An exposed patch of β-strands and loops, with hydrophobic side chains set among charged ones, asks a binder to cover nonpolar surface without stranding the polar groups beside it. A TF-B3 domain-containing protein from Malvoideae posed this problem for a nanobody. All structures and binding outcomes described here were computed, and none was measured.

Target sequence: MHMQSSESEPVMKELFSKILTATDVRVRFSFPTATMREHFKLLEGSQSLDFQVRDKYSKVWTFRLYTRKNDGHPKPVLTKGWLDFVKRMGLKVGDKVIFVVHGNHNDHLGILVKRNIKLLGSEHWADL

Starting nanobody: EVQLVESGGGVVQPGRSLRLSCAASGFPISFNVMHWVRQAPGKGLEWIGNIRILGTTNYNPSLKSLVTISRDDSTNTLYLQMNSLRAEDTAIYYCAKSDPSSRNLGSIDGIAYWGKGTLVTVSS

Backbone model:
Amino acid sequence: MHMQSSESEPVMKELFSKILTATDVRVRFSFPTATMREHFKLLEGSQSLDFQVRDKYSKVWTFRLYTRKNDGHPKPVLTKGWLDFVKRMGLKVGDKVIFVVHGNHNDHLGILVKRNIKLLGSEHWADL
Amino acid sequence: EVQLVESGGGVVQPGRSLRLSCAASGFPISFNVMHWVRQAPGKGLEWIGNIRILGTTNYNPSLKSLVTISRDDSTNTLYLQMNSLRAEDTAIYYCAKSDPSSRNLGSIDGIAYWGKGTLVTVSS
């Protein structure tokens, strides 16, 4: 029992989730400012940064996180790579996107997508 | 555009401590598995340890009591603190980044990018 450590735990930690808006699907993904401040501190002060995520099929996507430098009100967005992901996955307004960190032996940033469906009078989030 | 630049090496007396730095550019270290690896003269590569995406560290068991890996996400800088240095710690020390698509993130086999290295010589 003493041999188990934090690096051996099968952990999936959600960084954030978001319901896609029309702008997210058609133009650019509005990225949560709190997540940028906590996990993408290098962007404080207005630059772009490319990062990789894996989808559920282990395909690696490169996204560009961008924010303009401004006083007190950063509005970070995903630009490069995002609309290709939307097209490939067939994402629509109202779909849920979840950014996660997989903390098992193969640490990586992941992206999950889900669609709300009604089944037998109940709403359920189905994996895309 | 990935660049890793180590610094802080030099000649140090046995028993002393030394902190190495690695300035990273082109990617956020906070979302990559980062490693320190060393190579002593005439020897193969020796993995020192890594720091994982959420900040958890793993160390070579033979070095665990002597080293600490940390990072500063706001400056995109990785650190290696080494204590109680011995002559056998003389080596070139490398900062390294795993390939995000690799399945071997905890080993040298999963490393895609290497710095130039910084030489540490432990000598009286």

Residues are numbered sequentially along each chain, without an antibody scheme. In the starting model, the binder's CDR1 placed Pro28 against target Leu49 and Phe51, and Phe31 among Leu15, His39, Phe40, Val101 and Leu109. In CDR2, Ile53 and Leu54 covered target Val101, while Arg52 formed a salt bridge with target Asp107. CDR3 hydrogen-bonded through its backbone to target Arg54. All mutations were in the binder, each design being built on the current lead and compared with it.

Ser101Tyr + Ile108Pro gave a predicted gain and became the current lead. Ser101 in CDR3 had only grazed target Arg54 and Val60. In a shifted pose, tyrosine lay against target Gln52, Val53, Val60 and His108 and hydrogen-bonded to the backbones of Gln52 and Leu109. A ring tipped with a hydroxyl probably suited this mixed surface, although Pro108, with little contact, may have helped by stiffening the loop.

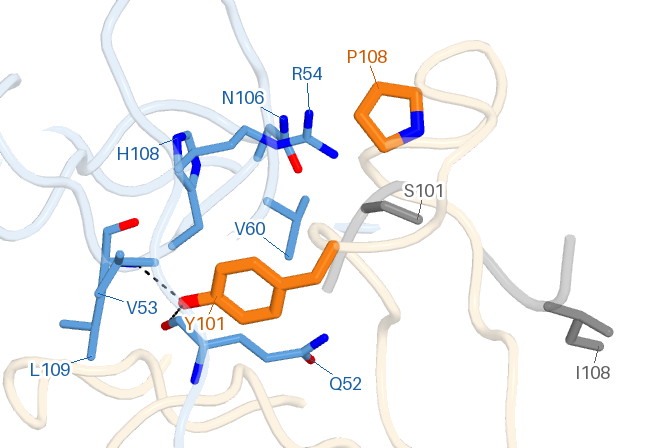
Ser101Tyr + Ile108Pro, with old side chains gray, new ones orange, and target residues including Gln52, Val60 and His108 blue. Here and below, any dashes link polar atoms that lie close in one sampled model; the description keeps to bonds found in a majority of the models.

Pro28Glu + Tyr101Thr was strongly disfavored by the calculation, and no reliable complex emerged. Glutamate put a charge where proline had met target Leu49, and threonine was probably too short to reach the tyrosine's backbone partners. Either could have been responsible.

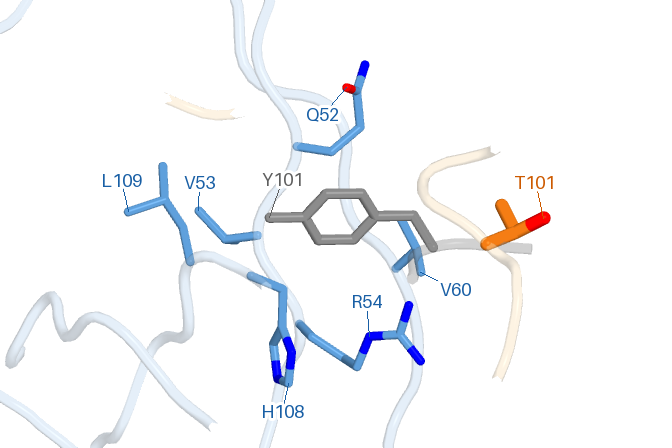
Tyr101Thr with target Gln52, Val53, Val60 and His108.

Phe31Gln + Thr56Asn was predicted to bind far worse and could not be placed with confidence. Phe31 had rested on target His39, Phe40 and Leu109, whereas Thr56 in CDR2 had no lasting contact. Exchanging an aromatic ring for a polar amide was therefore the likelier cause.

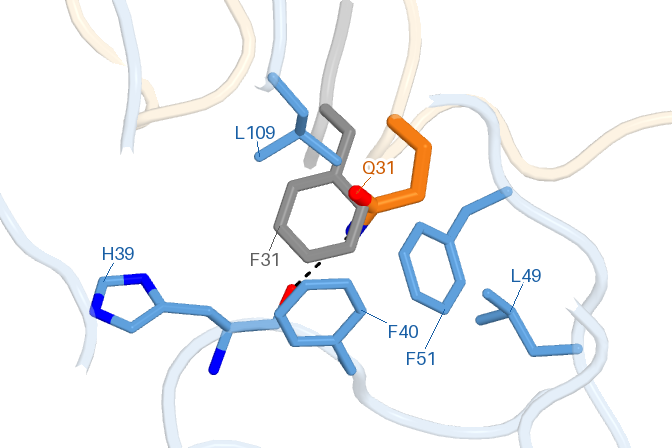
Phe31Gln with target His39, Phe40 and Leu109.

Leu54Asp + Thr56Ser brought a large predicted loss and left the pose uncertain. Leu54 had lain against target Lys13 and Val101. Although aspartate can pair with lysine, it was presumably a poor cover for valine and for the lysine's hydrocarbon stem.

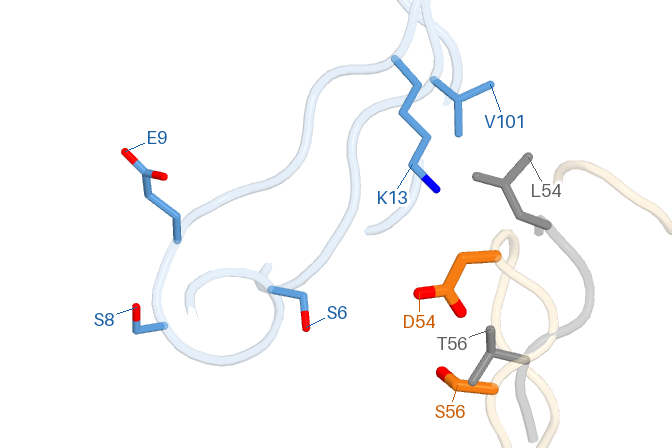
Leu54Asp + Thr56Ser with target Glu9, Lys13 and Val101.

Tyr101Leu + Asp109Leu was computed to be highly unfavorable. Of the tyrosine's partners, Leu101 kept only target Val60, and the shifted binder lost the bond from its Arg52 to target Gly103. Binder position 109 had scarcely any contact before or after, suggesting that hydrophobic bulk alone could not replace the tyrosine.

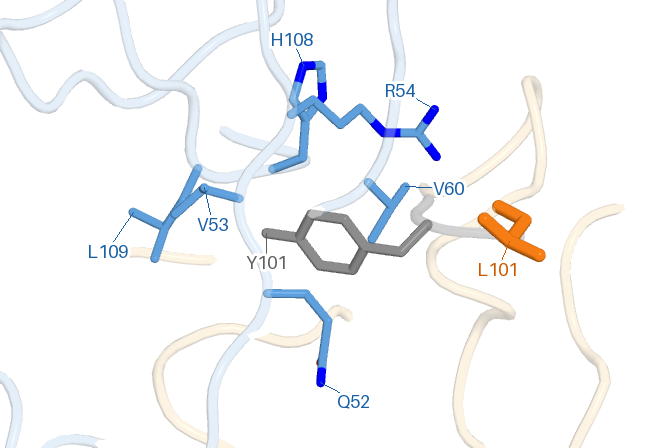
Tyr101Leu with target Gln52, Val60 and Leu109.

With Asn32Ser + Thr56Ser, predicted binding was stronger, and this design became the current lead. Neither position held a steady contact before or after, but the pose moved. Binder Phe31 exchanged target His39 for Phe51, Ile53 gained target Leu109, and framework Asn76 moved from target Leu42 to Leu43, while Ser102 lost its bond to target Arg54. The serines may have acted indirectly through loop shape. The presence of Thr56Ser here also pointed to Leu54Asp as the cause of the earlier loss.

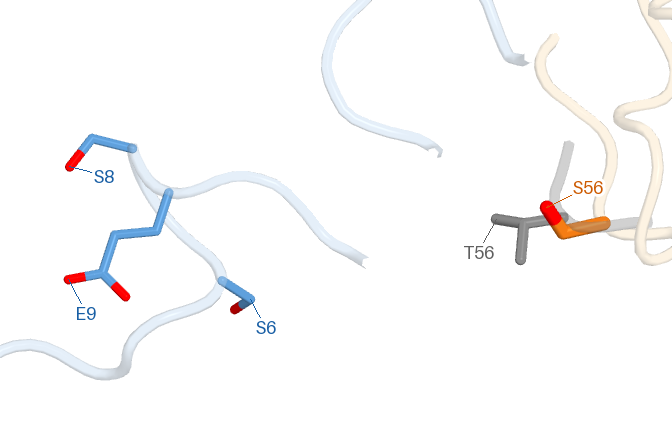
Thr56Ser with target Ser6, Ser8 and Glu9.

Ser30Gly + Leu54Val left predicted binding essentially unchanged and was not carried forward. Glycine, like serine, merely brushed target Phe40. Val54 kept target Val101 but gave up Lys13, and binder Pro28 regained target Phe51. A smaller hydrophobic residue at position 54 apparently sufficed.

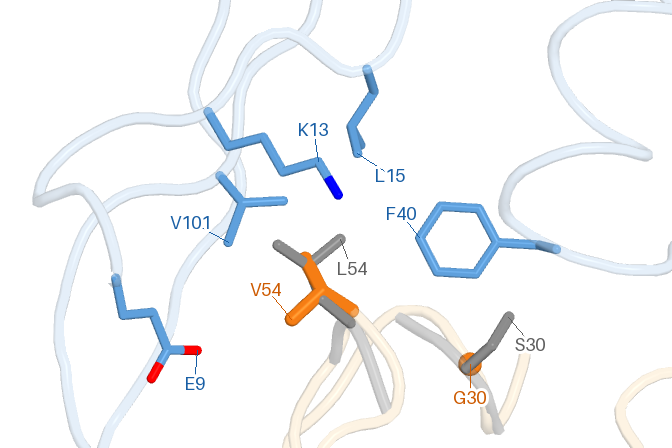
Ser30Gly + Leu54Val with target Lys13, Phe40 and Val101.

Ser30Leu + Ile53Tyr produced a large predicted loss, with no dependable pose. Ile53 had fitted among target Val101, Asp107, His108 and Leu109, its backbone bonded to Asp107. Tyrosine may have been too large for that space, though added bulk at position 30 could also have interfered.

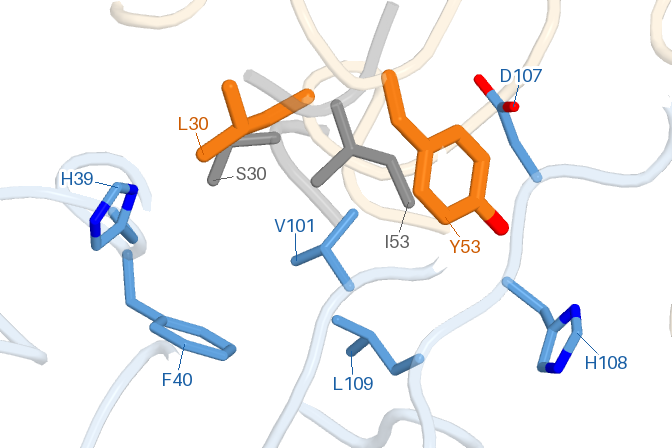
Ser30Leu + Ile53Tyr with target Phe40, Val101, Asp107 and Leu109.

The calculation disfavored Pro108Val + Asp109Ser. Neither CDR3 position had much contact, yet the binder shifted, separating its Ile53 from target Leu109 and its Asn76 from target Leu43. Losing proline's backbone restraint was a possible cause, but direct contacts did not explain the result.

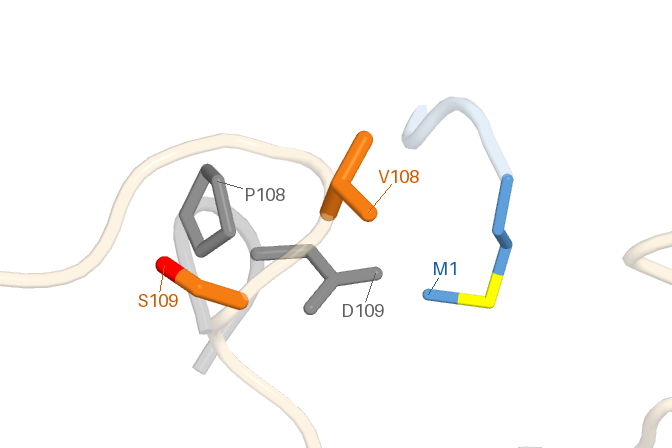
Pro108Val + Asp109Ser with target Met1, the old binder laid onto the new pose.

For Ser30Tyr + Asp109Tyr, predicted binding was much weaker. Tyr30 lay against target His39 and Phe40 and hydrogen-bonded to the backbone from His39 to Lys41, while Tyr109 found no steady partner. In the altered pose, however, binder Phe31 traded target Phe51 for Leu15 and His39, and Ile53 lost target Leu109. The new bonds may have come at the expense of better packing.

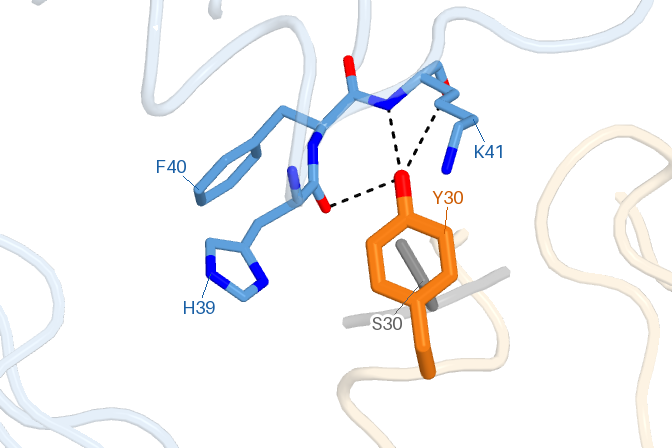
Ser30Tyr with target His39, Phe40 and Lys41.

Leu54Thr + Pro100Ala was heavily disfavored by the calculation, which found no convincing arrangement. Threonine resembles the tolerated valine in shape but would bring a hydroxyl toward target Val101. Pro100 had contacted target Asn106 and His108 and bonded through its backbone to Arg54, so alanine may also have loosened CDR3.

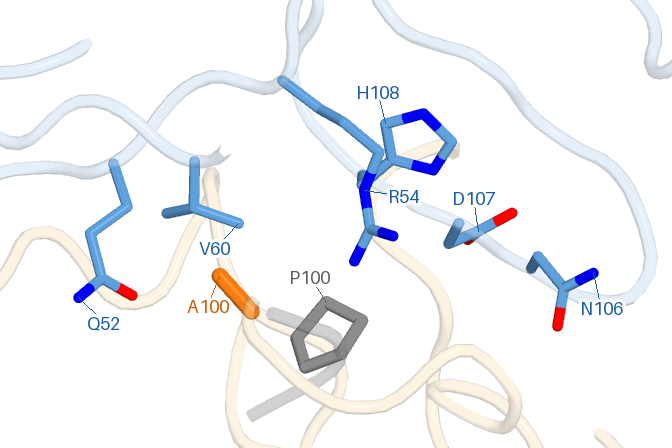
Pro100Ala with target Arg54, Asn106 and His108.

Phe27Ile + Asp109Arg was predicted to bind worse. Phe27 had skimmed target Leu49 and Asp50, and Asp109 target Asn106, whereas neither replacement made steady contact. Binder Pro100 and Tyr101 even gained packing, so the contacts offered no clear explanation.

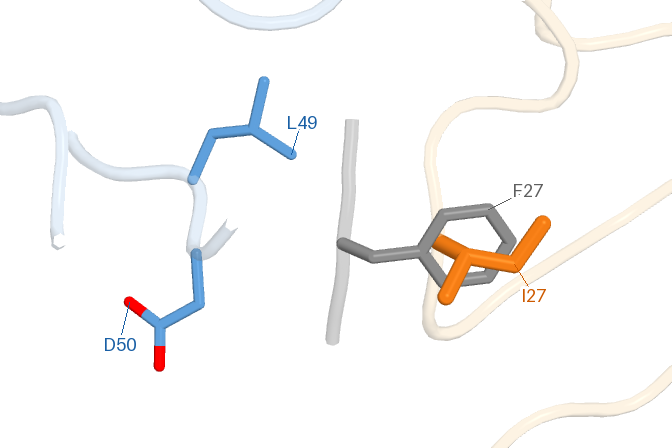
Phe27Ile with target Leu49 and Asp50.

Phe27Glu + Ser30Trp was computed to be unfavorable. Trp30 spread over target His39, Phe40, Val101 and Leu109 and bonded to the His39 backbone, but the pose moved and binder Ile53 lost target Leu109. Tryptophan may have competed for that surface, while Glu27 brought a charge near nonpolar target Leu43 and Leu49.

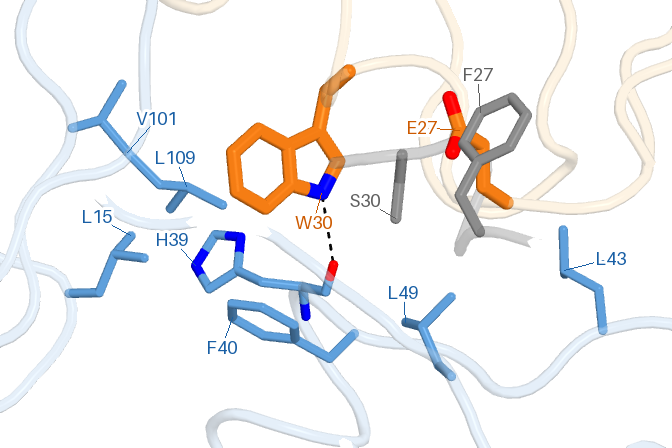
Phe27Glu + Ser30Trp with target His39, Phe40, Leu49 and Leu109.

Leu54Gly + Pro100Ser led to a large predicted loss and an unresolved pose. Glycine removed the side chain covering target Lys13 and Val101, and serine replaced the ring beside target Asn106 and His108. Both probably made their loops more flexible, but their effects could not be separated.

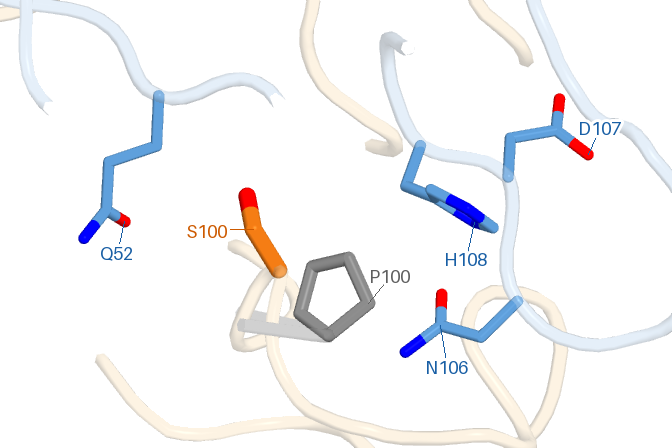
Pro100Ser with target Asn106, Asp107 and His108, the variant laid onto the earlier pose.

Ser98Ile + Asp99Glu made predicted binding far weaker. Isoleucine could not keep the hydrogen bond from Ser98 to target Asn106, and Glu99 had no stable contact. Further along CDR3, Pro100 lost target His108, and Tyr101 lost target Val53 and its bond to Leu109. The original pair may have helped to position these neighbors.

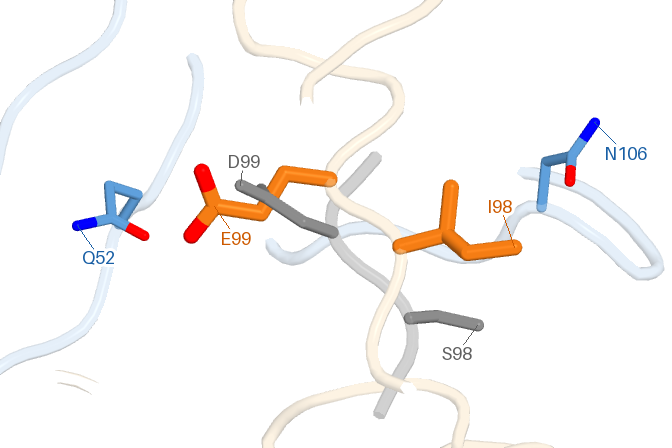
Ser98Ile + Asp99Glu with target Gln52 and Asn106.

Tyr101Arg + Gly106Asp was computed to be very unfavorable. Arg101 retained target Val60 and bonded to Thr62 but lacked the tyrosine's backbone partners. Asp106 made new contacts with target His105 and Asn106, yet the shifted binder lost the salt bridge from its Arg52 to target Asp107. The new polar contacts apparently did not repay these losses.

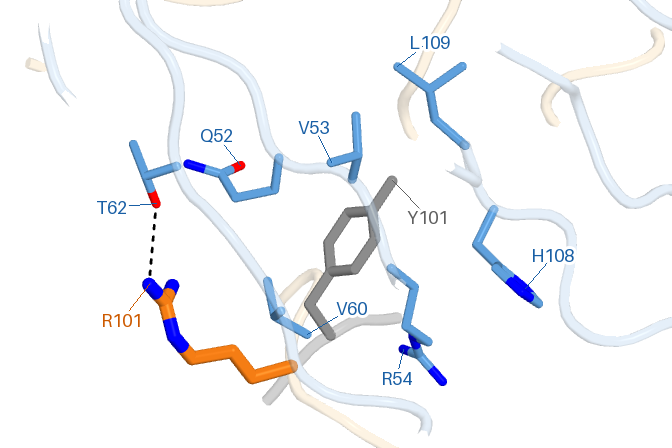
Tyr101Arg with target Gln52, Val60, Thr62 and Leu109.

The best design overall carried Asn32Ser + Thr56Ser + Ser101Tyr + Ile108Pro. It was predicted to bind far better than the starting nanobody, with moderate confidence in the modelled interface.

Final sequence: EVQLVESGGGVVQPGRSLRLSCAASGFPISFSVMHWVRQAPGKGLEWIGNIRILGSTNYNPSLKSLVTISRDDSTNTLYLQMNSLRAEDTAIYYCAKSDPYSRNLGSPDGIAYWGKGTLVTVSS

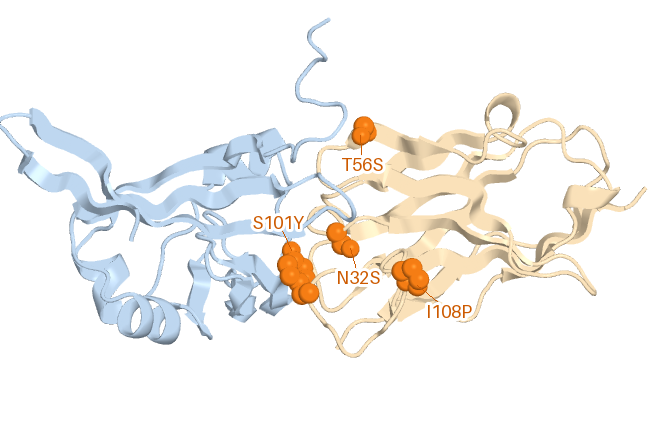
The final complex, with the target pale blue, the binder pale orange and the mutated side chains as orange spheres.

The predictions favored a binder with nonpolar side chains of fitting size: an aromatic ring at 31 against target Phe40, Phe51 and Leu109, and isoleucine at 53 with leucine or valine at 54 over target Val101. At binder position 101 they favored tyrosine, which combined broad packing with hydrogen bonds to the target backbone. Binder Arg52 and Ser98 supplied polar partners for target Asp107 and Asn106, accompanied by prolines at 28, 100 and 108 and serines at 32 and 56.

Because mutations came in pairs, these individual preferences remained inferences. The calculation disfavored designs with polar residues at binder positions 31 or 54, bulky ones at 30, an aromatic ring at 53, or replacements for Pro100 or Tyr101. Added contacts brought no predicted gain when the packing of Ile53 or the salt bridge of Arg52 was disturbed along the way.